Tuning a nanobody against a phage helix-turn-helix protein

The target is a Cro/C1-type helix-turn-helix domain protein from an unclassified Caudoviricetes phage, possibly one domain of a longer chain: MKSNKMNIPVSINVCCAKHGKSKKEFAEFLGIKSQTLSNWLGGRTKPNIFQLEMMAAFFEMTIDEFIKIGA

The starting binder was a nanobody, numbered sequentially along its chain: EVQLVESGGGLVEAGGSLRLSCVASGLTDSIQLMAWFRQVPGQEREFVSHIKIDDGKTYYADSVKGRFTISRDNAKNAMYLQMNELKPDDTAVYYCAAFAIWDDSSGGRNSRLFWGQGTQVTVSS

The two are predicted to dock like this:
Amino acid sequence: MKSNKMNIPVSINVCCAKHGKSKKEFAEFLGIKSQTLSNWLGGRTKPNIFQLEMMAAFFEMTIDEFIKIGA
Amino acid sequence: EVQLVESGGGLVEAGGSLRLSCVASGLTDSIQLMAWFRQVPGQEREFVSHIKIDDGKTYYADSVKGRFTISRDNAKNAMYLQMNELKPDDTAVYYCAAFAIWDDSSGGRNSRLFWGQGTQVTVSS
Repeated sequence: MKSNKMNIPVSINVCCAKHGKSKKEFAEFLGIKSQTLSNWLGGRTKPNIFQLEMMAAFFEMTIDEFIKIGA
Repeated sequence: EVQLVESGGGLVEAGGSLRLSCVASGLTDSIQLMAWFRQVPGQEREFVSHIKIDDGKTYYADSVKGRFTISRDNAKNAMYLQMNELKPDDTAVYYCAAFAIWDDSSGGRNSRLFWGQGTQVTVSS
């Protein structure tokens, strides 16, 4: 089992900044509500594996690369 | 623009099998991911399975792992969900989804998640 903790909110914040995307734009591109993204960023809910794959694909990386950004 | 049409739903006895199909049309070259979700009335849509278009890697929800198999045919316009050992808990409307990514004429990167209309699966005890 890998020892690194994943931190999806950090991965999202870093990638949005690198790609010049606001959180509103990011939610729109994923087809999710702003409240859903807010809940992820606040740690109240977690994206499912398909949603993680959409994020990684949008940011042009693998899911493993995406997760490691926040680790 | 991507359009998705599901088929293959129906009524089946517990322990039985069904095969769902999803045919994509339109700008299918932009599709990066295809997936199956399911929904019971009054509940949120639940992830079932997805497949990455570029490498064929698959993923399954724990509740269906070992019983369901997602696949694509060689033409890349159809996706399937083989559902074996069906249980009453698998009863739901099953939706096909496709996540497409493209660059617009100004070089801006865009994406959209497309959904089919759904097909009913009912598993009797």

The site was a largely hydrophobic patch on the target's helices, made of F29, L30, I49, F50, M54, A57 and F58, with acidic E53 and E60 alongside. The nanobody gathered L33, A35, F37, F47 and H50 around target F50, while its CDR3 loop reached across to target F29, F58 and E60. All structures and outcomes here came from computation, not from experiment. Each variant was compared with the working design, meaning the best one up to that point.

1. The first swap was D55G, which removed a CDR2 aspartate with no stable contact to the target. Predicted binding was essentially unchanged. The glycine made no lasting contact either, suggesting that this side chain mattered little here. The starting sequence remained the working design.

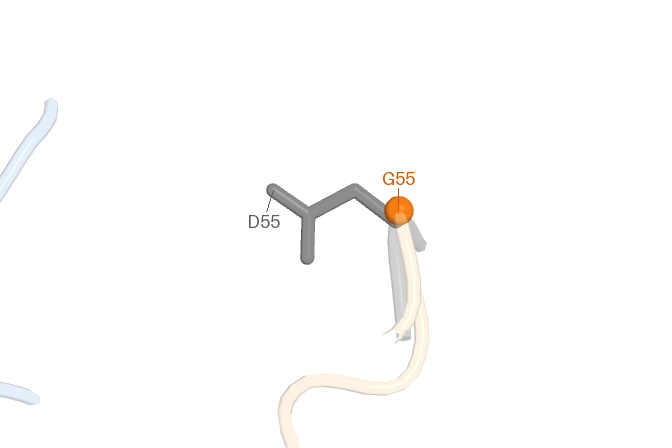
Binder swap D55G, with no target residue near enough to draw; close-ups show old side chains in gray, new ones in orange and target residues in blue. Each close-up shows one of several predicted models, with close polar atoms joined by dashes; the text follows the consensus of the predictions, so the two can differ.

2. F99V, R109H and N110S came together in CDR3. F99 had rested on target L30 and M54, and N110 had grazed target F29 and F58. R109 had hydrogen-bonded to the backbone of target A57 and F58, lain against F58 and E60, and formed a salt bridge with E60. The result was a large predicted loss, and the variant could not be placed reliably on the target. Valine has less reach than phenylalanine, and histidine lacks arginine's length and dependable charge, so either could have contributed.

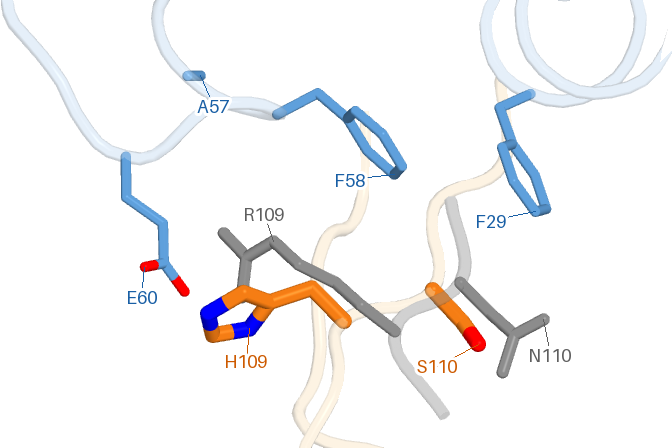
Binder swaps R109H and N110S, overlaid on the earlier pose, with target F29, A57, F58 and E60.

3. This variant combined L33T, S111T and R112G. L33, in CDR1, had touched target F50, E53 and M54. In CDR3, S111 had hydrogen-bonded to the backbone of target F29 and leaned on F58, while R112 only brushed F29. The swaps were predicted to weaken binding. T33 reached only target F50, T111 touched F29 without the hydrogen bond, and G112 had no stable contact. Binder F37 and F99 picked up contacts as I101 and R109 shed some. Thinner coverage at 33 or a disturbed CDR3 may explain the loss.

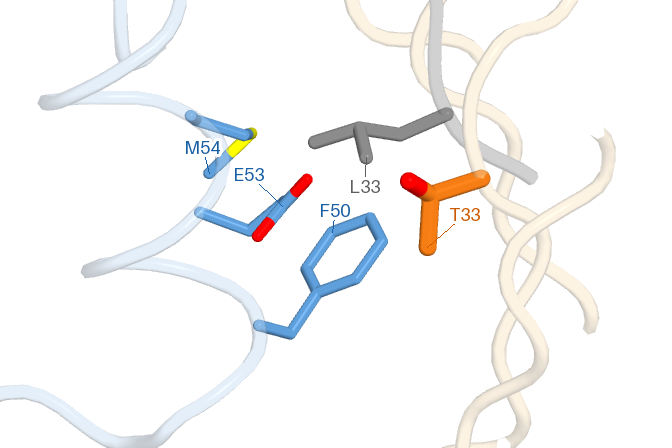
Binder swap L33T, with target F50, E53 and M54.

4. L113S replaced a CDR3 leucine that had sat against target F50 and M54. This one swap was predicted to weaken binding sharply, leaving no trustworthy model of the complex. Small, polar serine probably could not fill the greasy space that leucine had occupied.

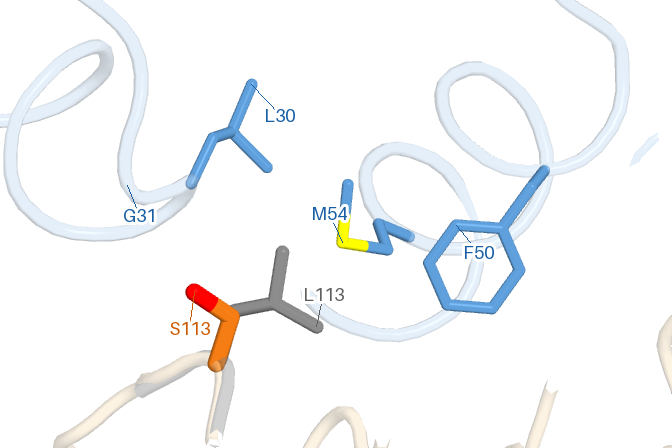
Binder swap L113S, overlaid on the earlier pose, with target L30, G31, F50 and M54.

5. R109S, S111W and L113K changed the arginine that paired with target E60, the serine bonded to target F29, and the leucine on target F50 and M54. A large predicted loss followed, with no dependable pose. Each swap was a plausible cause: serine cannot form the salt bridge, tryptophan needs much more room, and lysine brings a charge to a hydrophobic surface.

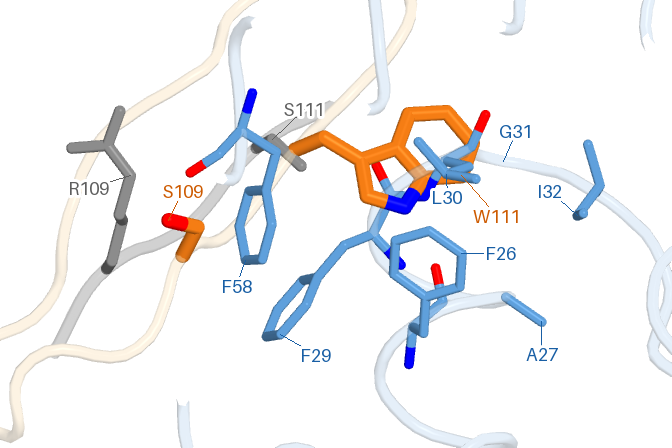
Binder swaps S111W and R109S, overlaid on the earlier pose, with target residues including F29, L30 and F58.

6. H50N altered the CDR2 histidine that lay against target I49, F50 and E53. Binding was predicted to be much weaker, and the model settled on no convincing arrangement. Asparagine can mimic some of histidine's hydrogen bonding but has no ring, which suggests that the ring's broad surface mattered here.

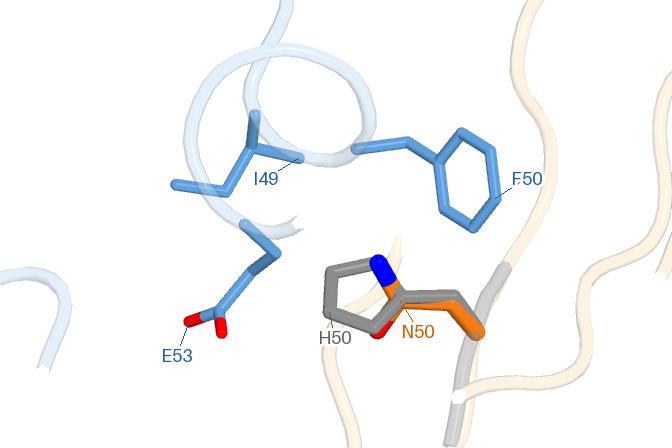
Binder swap H50N, overlaid on the earlier pose, with target I49, F50 and E53.

7. Next came L33H, Y59W and R109Y. L33 had covered target F50, E53 and M54, Y59 in CDR2 had touched target I49, and R109 had held the target's A57, F58 and E60. The predicted loss was large, and the binding position was uncertain. A polar ring at 33, extra bulk at 59 or the missing charge at 109 could each have been responsible.

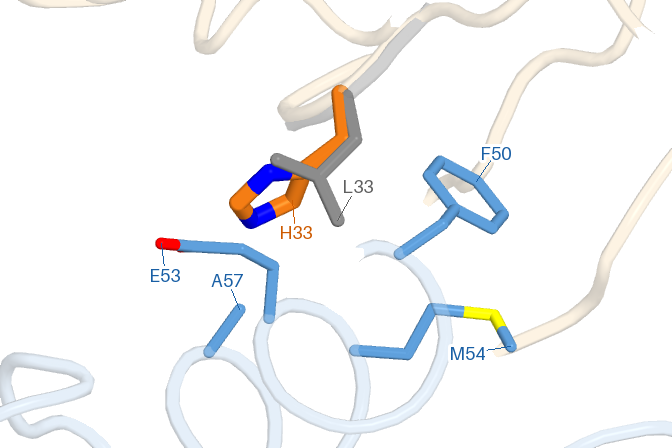
Binder swap L33H, overlaid on the earlier pose, with target F50, E53, M54 and A57.

8. D29S, N110L and S111P were tried together. Binder D29, in CDR1, had no stable contact, N110 skimmed target F29 and F58, and S111 bonded to the backbone of target F29. The combination was predicted to weaken binding greatly and gave no reliable complex. Proline restricts the backbone and may have bent CDR3 unfavorably, though the other swaps could also have played a part.

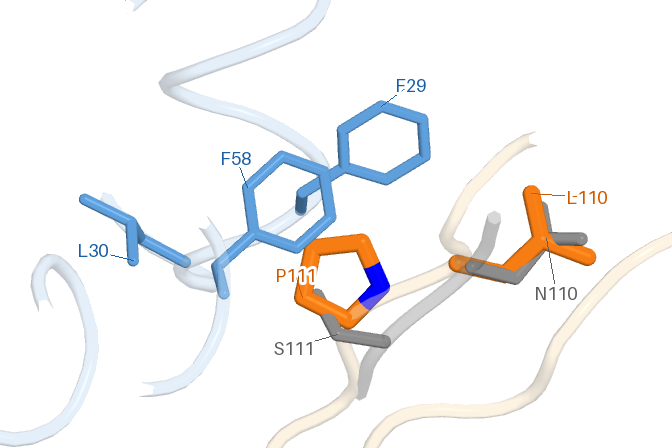
Binder swaps S111P and N110L, overlaid on the earlier pose, with target F29, L30 and F58.

9. L33Y, I101F and L113Y put aromatic rings in place of aliphatic side chains. L33 and L113 had shared target F50 and M54, with L33 also touching E53, and I101 in CDR3 had rested on target A57 and F58. This brought a large predicted loss, with no credible placement on the target. The rings may have been too bulky for an already close fit.

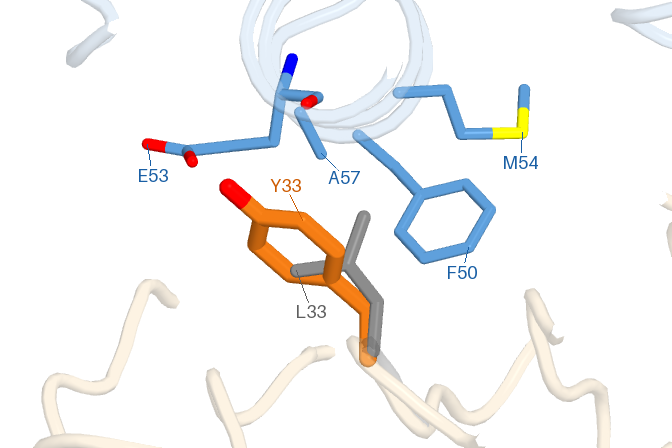
Binder swap L33Y, overlaid on the earlier pose, with target F50, E53, M54 and A57.

10. S111P was then tested alone, replacing the serine that bonded to target F29 and touched F58. It was predicted to weaken binding. Proline lay against target F29 but kept neither of the serine's interactions. Its rigid ring probably suited this stretch of loop poorly.

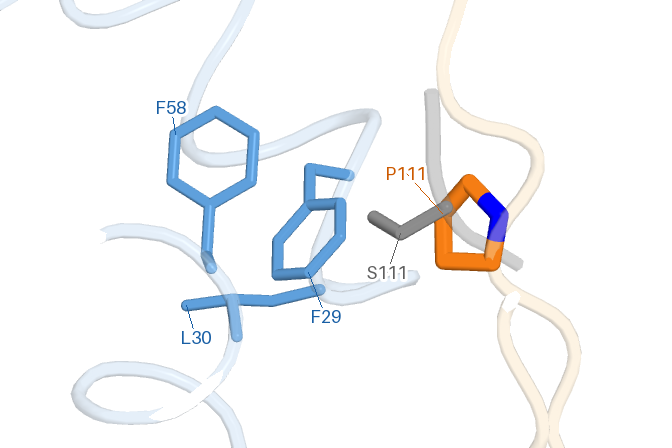
Binder swap S111P, with target F29, L30 and F58.

11. F99L, S111A and L113I were chemically conservative swaps. F99 had touched target L30 and M54, S111 had met target F29 and F58, and L113 had contacted target F50 and M54. Together they produced a large predicted loss and no believable pose. Positions 99 and 113 stayed hydrophobic, so exact shape may matter there, although S111A could have contributed too.

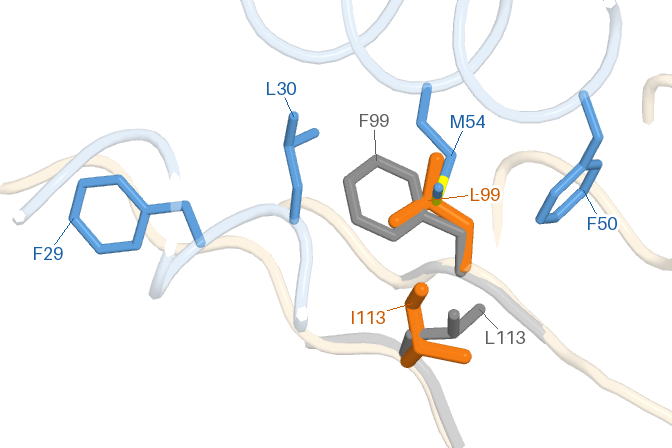
Binder swaps F99L and L113I, overlaid on the earlier pose, with target F29, L30, F50 and M54.

12. H50Y arrived with the CDR3 swaps D103Y and N110V. H50 had lain against target I49, F50 and E53, D103 had no stable contact, and N110 grazed target F29 and F58. The variant was predicted to strengthen binding and became the working design. Y50 kept the histidine's contacts and added a hydrogen bond to target E53, while Y103 stayed clear and V110 just brushed target F29. Binder F99, I101 and R109 gained contact with F29, though I101 lost target A57, R109 its packing on F58, and L113 its contact with M54. A ring bearing a hydroxyl is an appealing explanation, but H50Y was not tested alone.

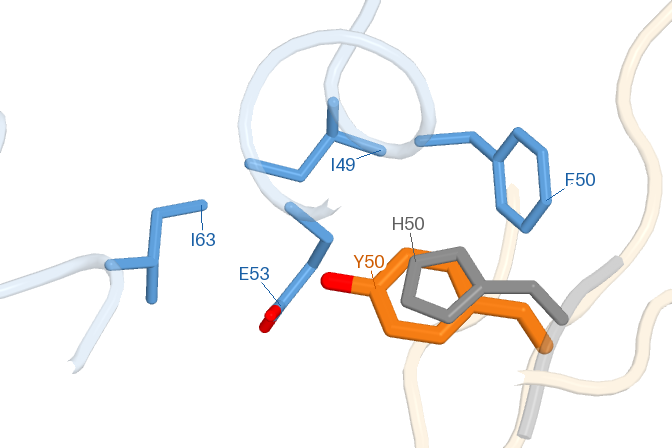
Binder swap H50Y, with target I49, F50, E53 and I63.

13. Y50S replaced the tyrosine that now covered target I49 and F50 and bonded to E53. A large predicted loss resulted. Serine touched only target F50, and although binder Y59 took up a hydrogen bond to E53, binder K52 lost its contact there. As with asparagine, a small polar side chain seemed unable to stand in for a ring, so Y50 stayed.

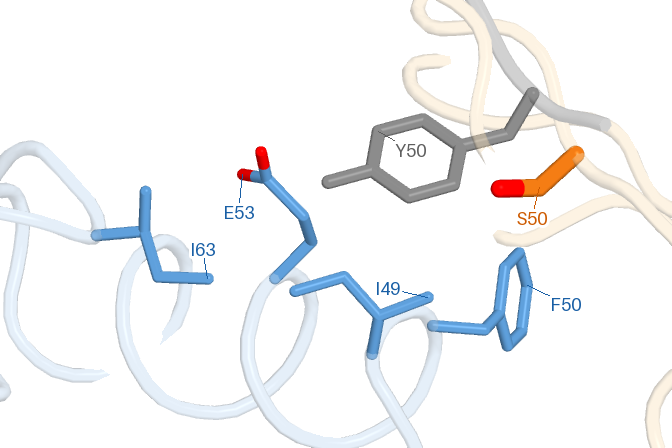
Binder swap Y50S, with target I49, F50, E53 and I63.

14. S111G removed a side chain that, in the working design, touched target F29 and bonded to its backbone. This gave a large predicted gain and was carried forward. Glycine only skimmed target F29 and F58, but its neighbors rearranged. Binder F99, I101 and R109 left F29, with F99 settling on target L30 and F58 and I101 returning to A57. A smaller, more flexible residue probably let the loop seat better, outweighing the lost hydrogen bond. That would also fit the poor showing of proline.

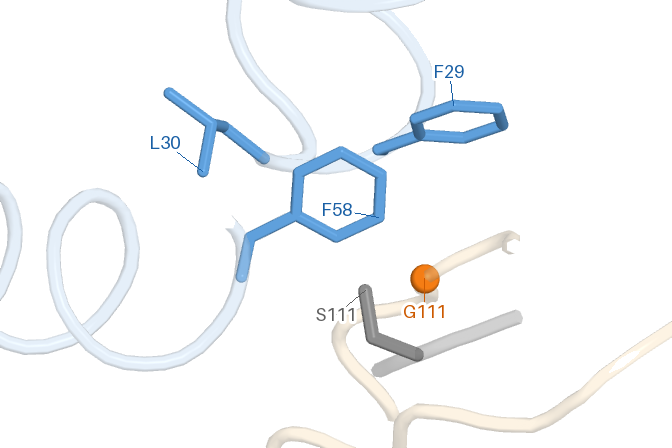
Binder swap S111G, with target F29, L30 and F58.

15. D54E, D55G and R112G changed two CDR2 aspartates with no stable contacts and the arginine that brushed target F29. They were predicted to weaken binding substantially and were set aside. E54 and G55 stayed off the target, and G112 still grazed F29. Binder F99 traded target F58 for F29, and V110 lost its hold on F29. These small shifts do not readily explain so large a loss.

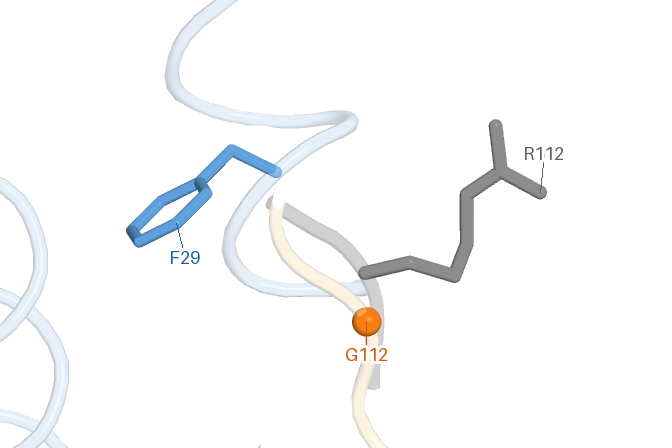
Binder swap R112G, with target F29.

16. D29S was combined with D54E and R112G. Neither binder aspartate had a stable contact, and R112 lightly touched target F29. The outcome was a predicted gain, and the variant became the working design. S29 and E54 stayed clear, but G112 formed a backbone-to-backbone hydrogen bond with target F29, and L113 gained contact with target L30. Glycine may have let the loop draw closer. Yet the previous variant shared D54E and R112G, so the effect evidently depended on binder positions 29 and 55, for reasons the contacts do not reveal.

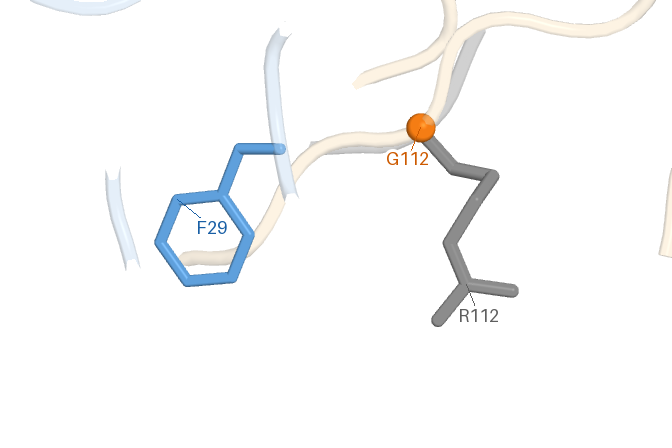
Binder swap R112G, with target F29.

That last variant was the best overall, carrying D29S, H50Y, D54E, D103Y, N110V, S111G and R112G. Its interface was modelled with confidence, and it was predicted to bind much more strongly than the start: EVQLVESGGGLVEAGGSLRLSCVASGLTSSIQLMAWFRQVPGQEREFVSYIKIEDGKTYYADSVKGRFTISRDNAKNAMYLQMNELKPDDTAVYYCAAFAIWYDSSGGRVGGLFWGQGTQVTVSS

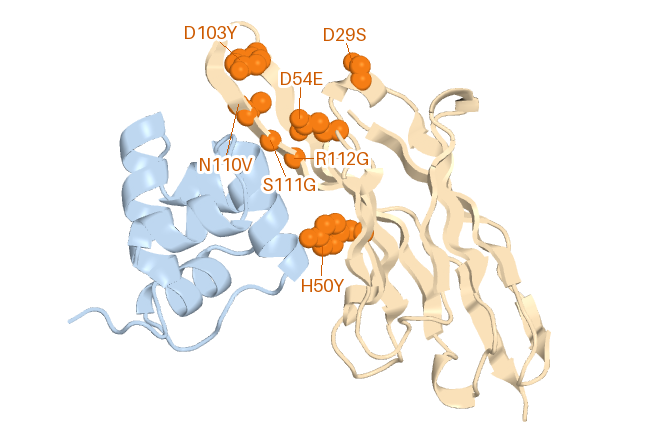
The final complex, with the target in pale blue, the binder in pale orange and side chains that differ from the start as orange spheres.

For this target, the predictions favor a close hydrophobic fit around its F50 and M54. Binder L33, A35, F37, F47 and L113 surrounded target F50, while F99 covered target L30 and M54 and I101 covered A57 and F58. Binder position 50 did best with a ring, and the final Y50 also hydrogen-bonded to target E53, which formed a salt bridge with binder K52. Long, positive R109 paired with target E60 and bonded to the backbone of A57 and F58, though it was never swapped alone.

Near target F29, the predictions favor a small, flexible stretch of CDR3, with glycine at 111 and, depending on the surrounding sequence, at 112. They argue against proline at 111, small polar residues at 50, and serine at 113. More tentatively, since those swaps came in groups, they also discourage resizing or reshaping the hydrophobic side chains at binder positions 33, 99 and 101.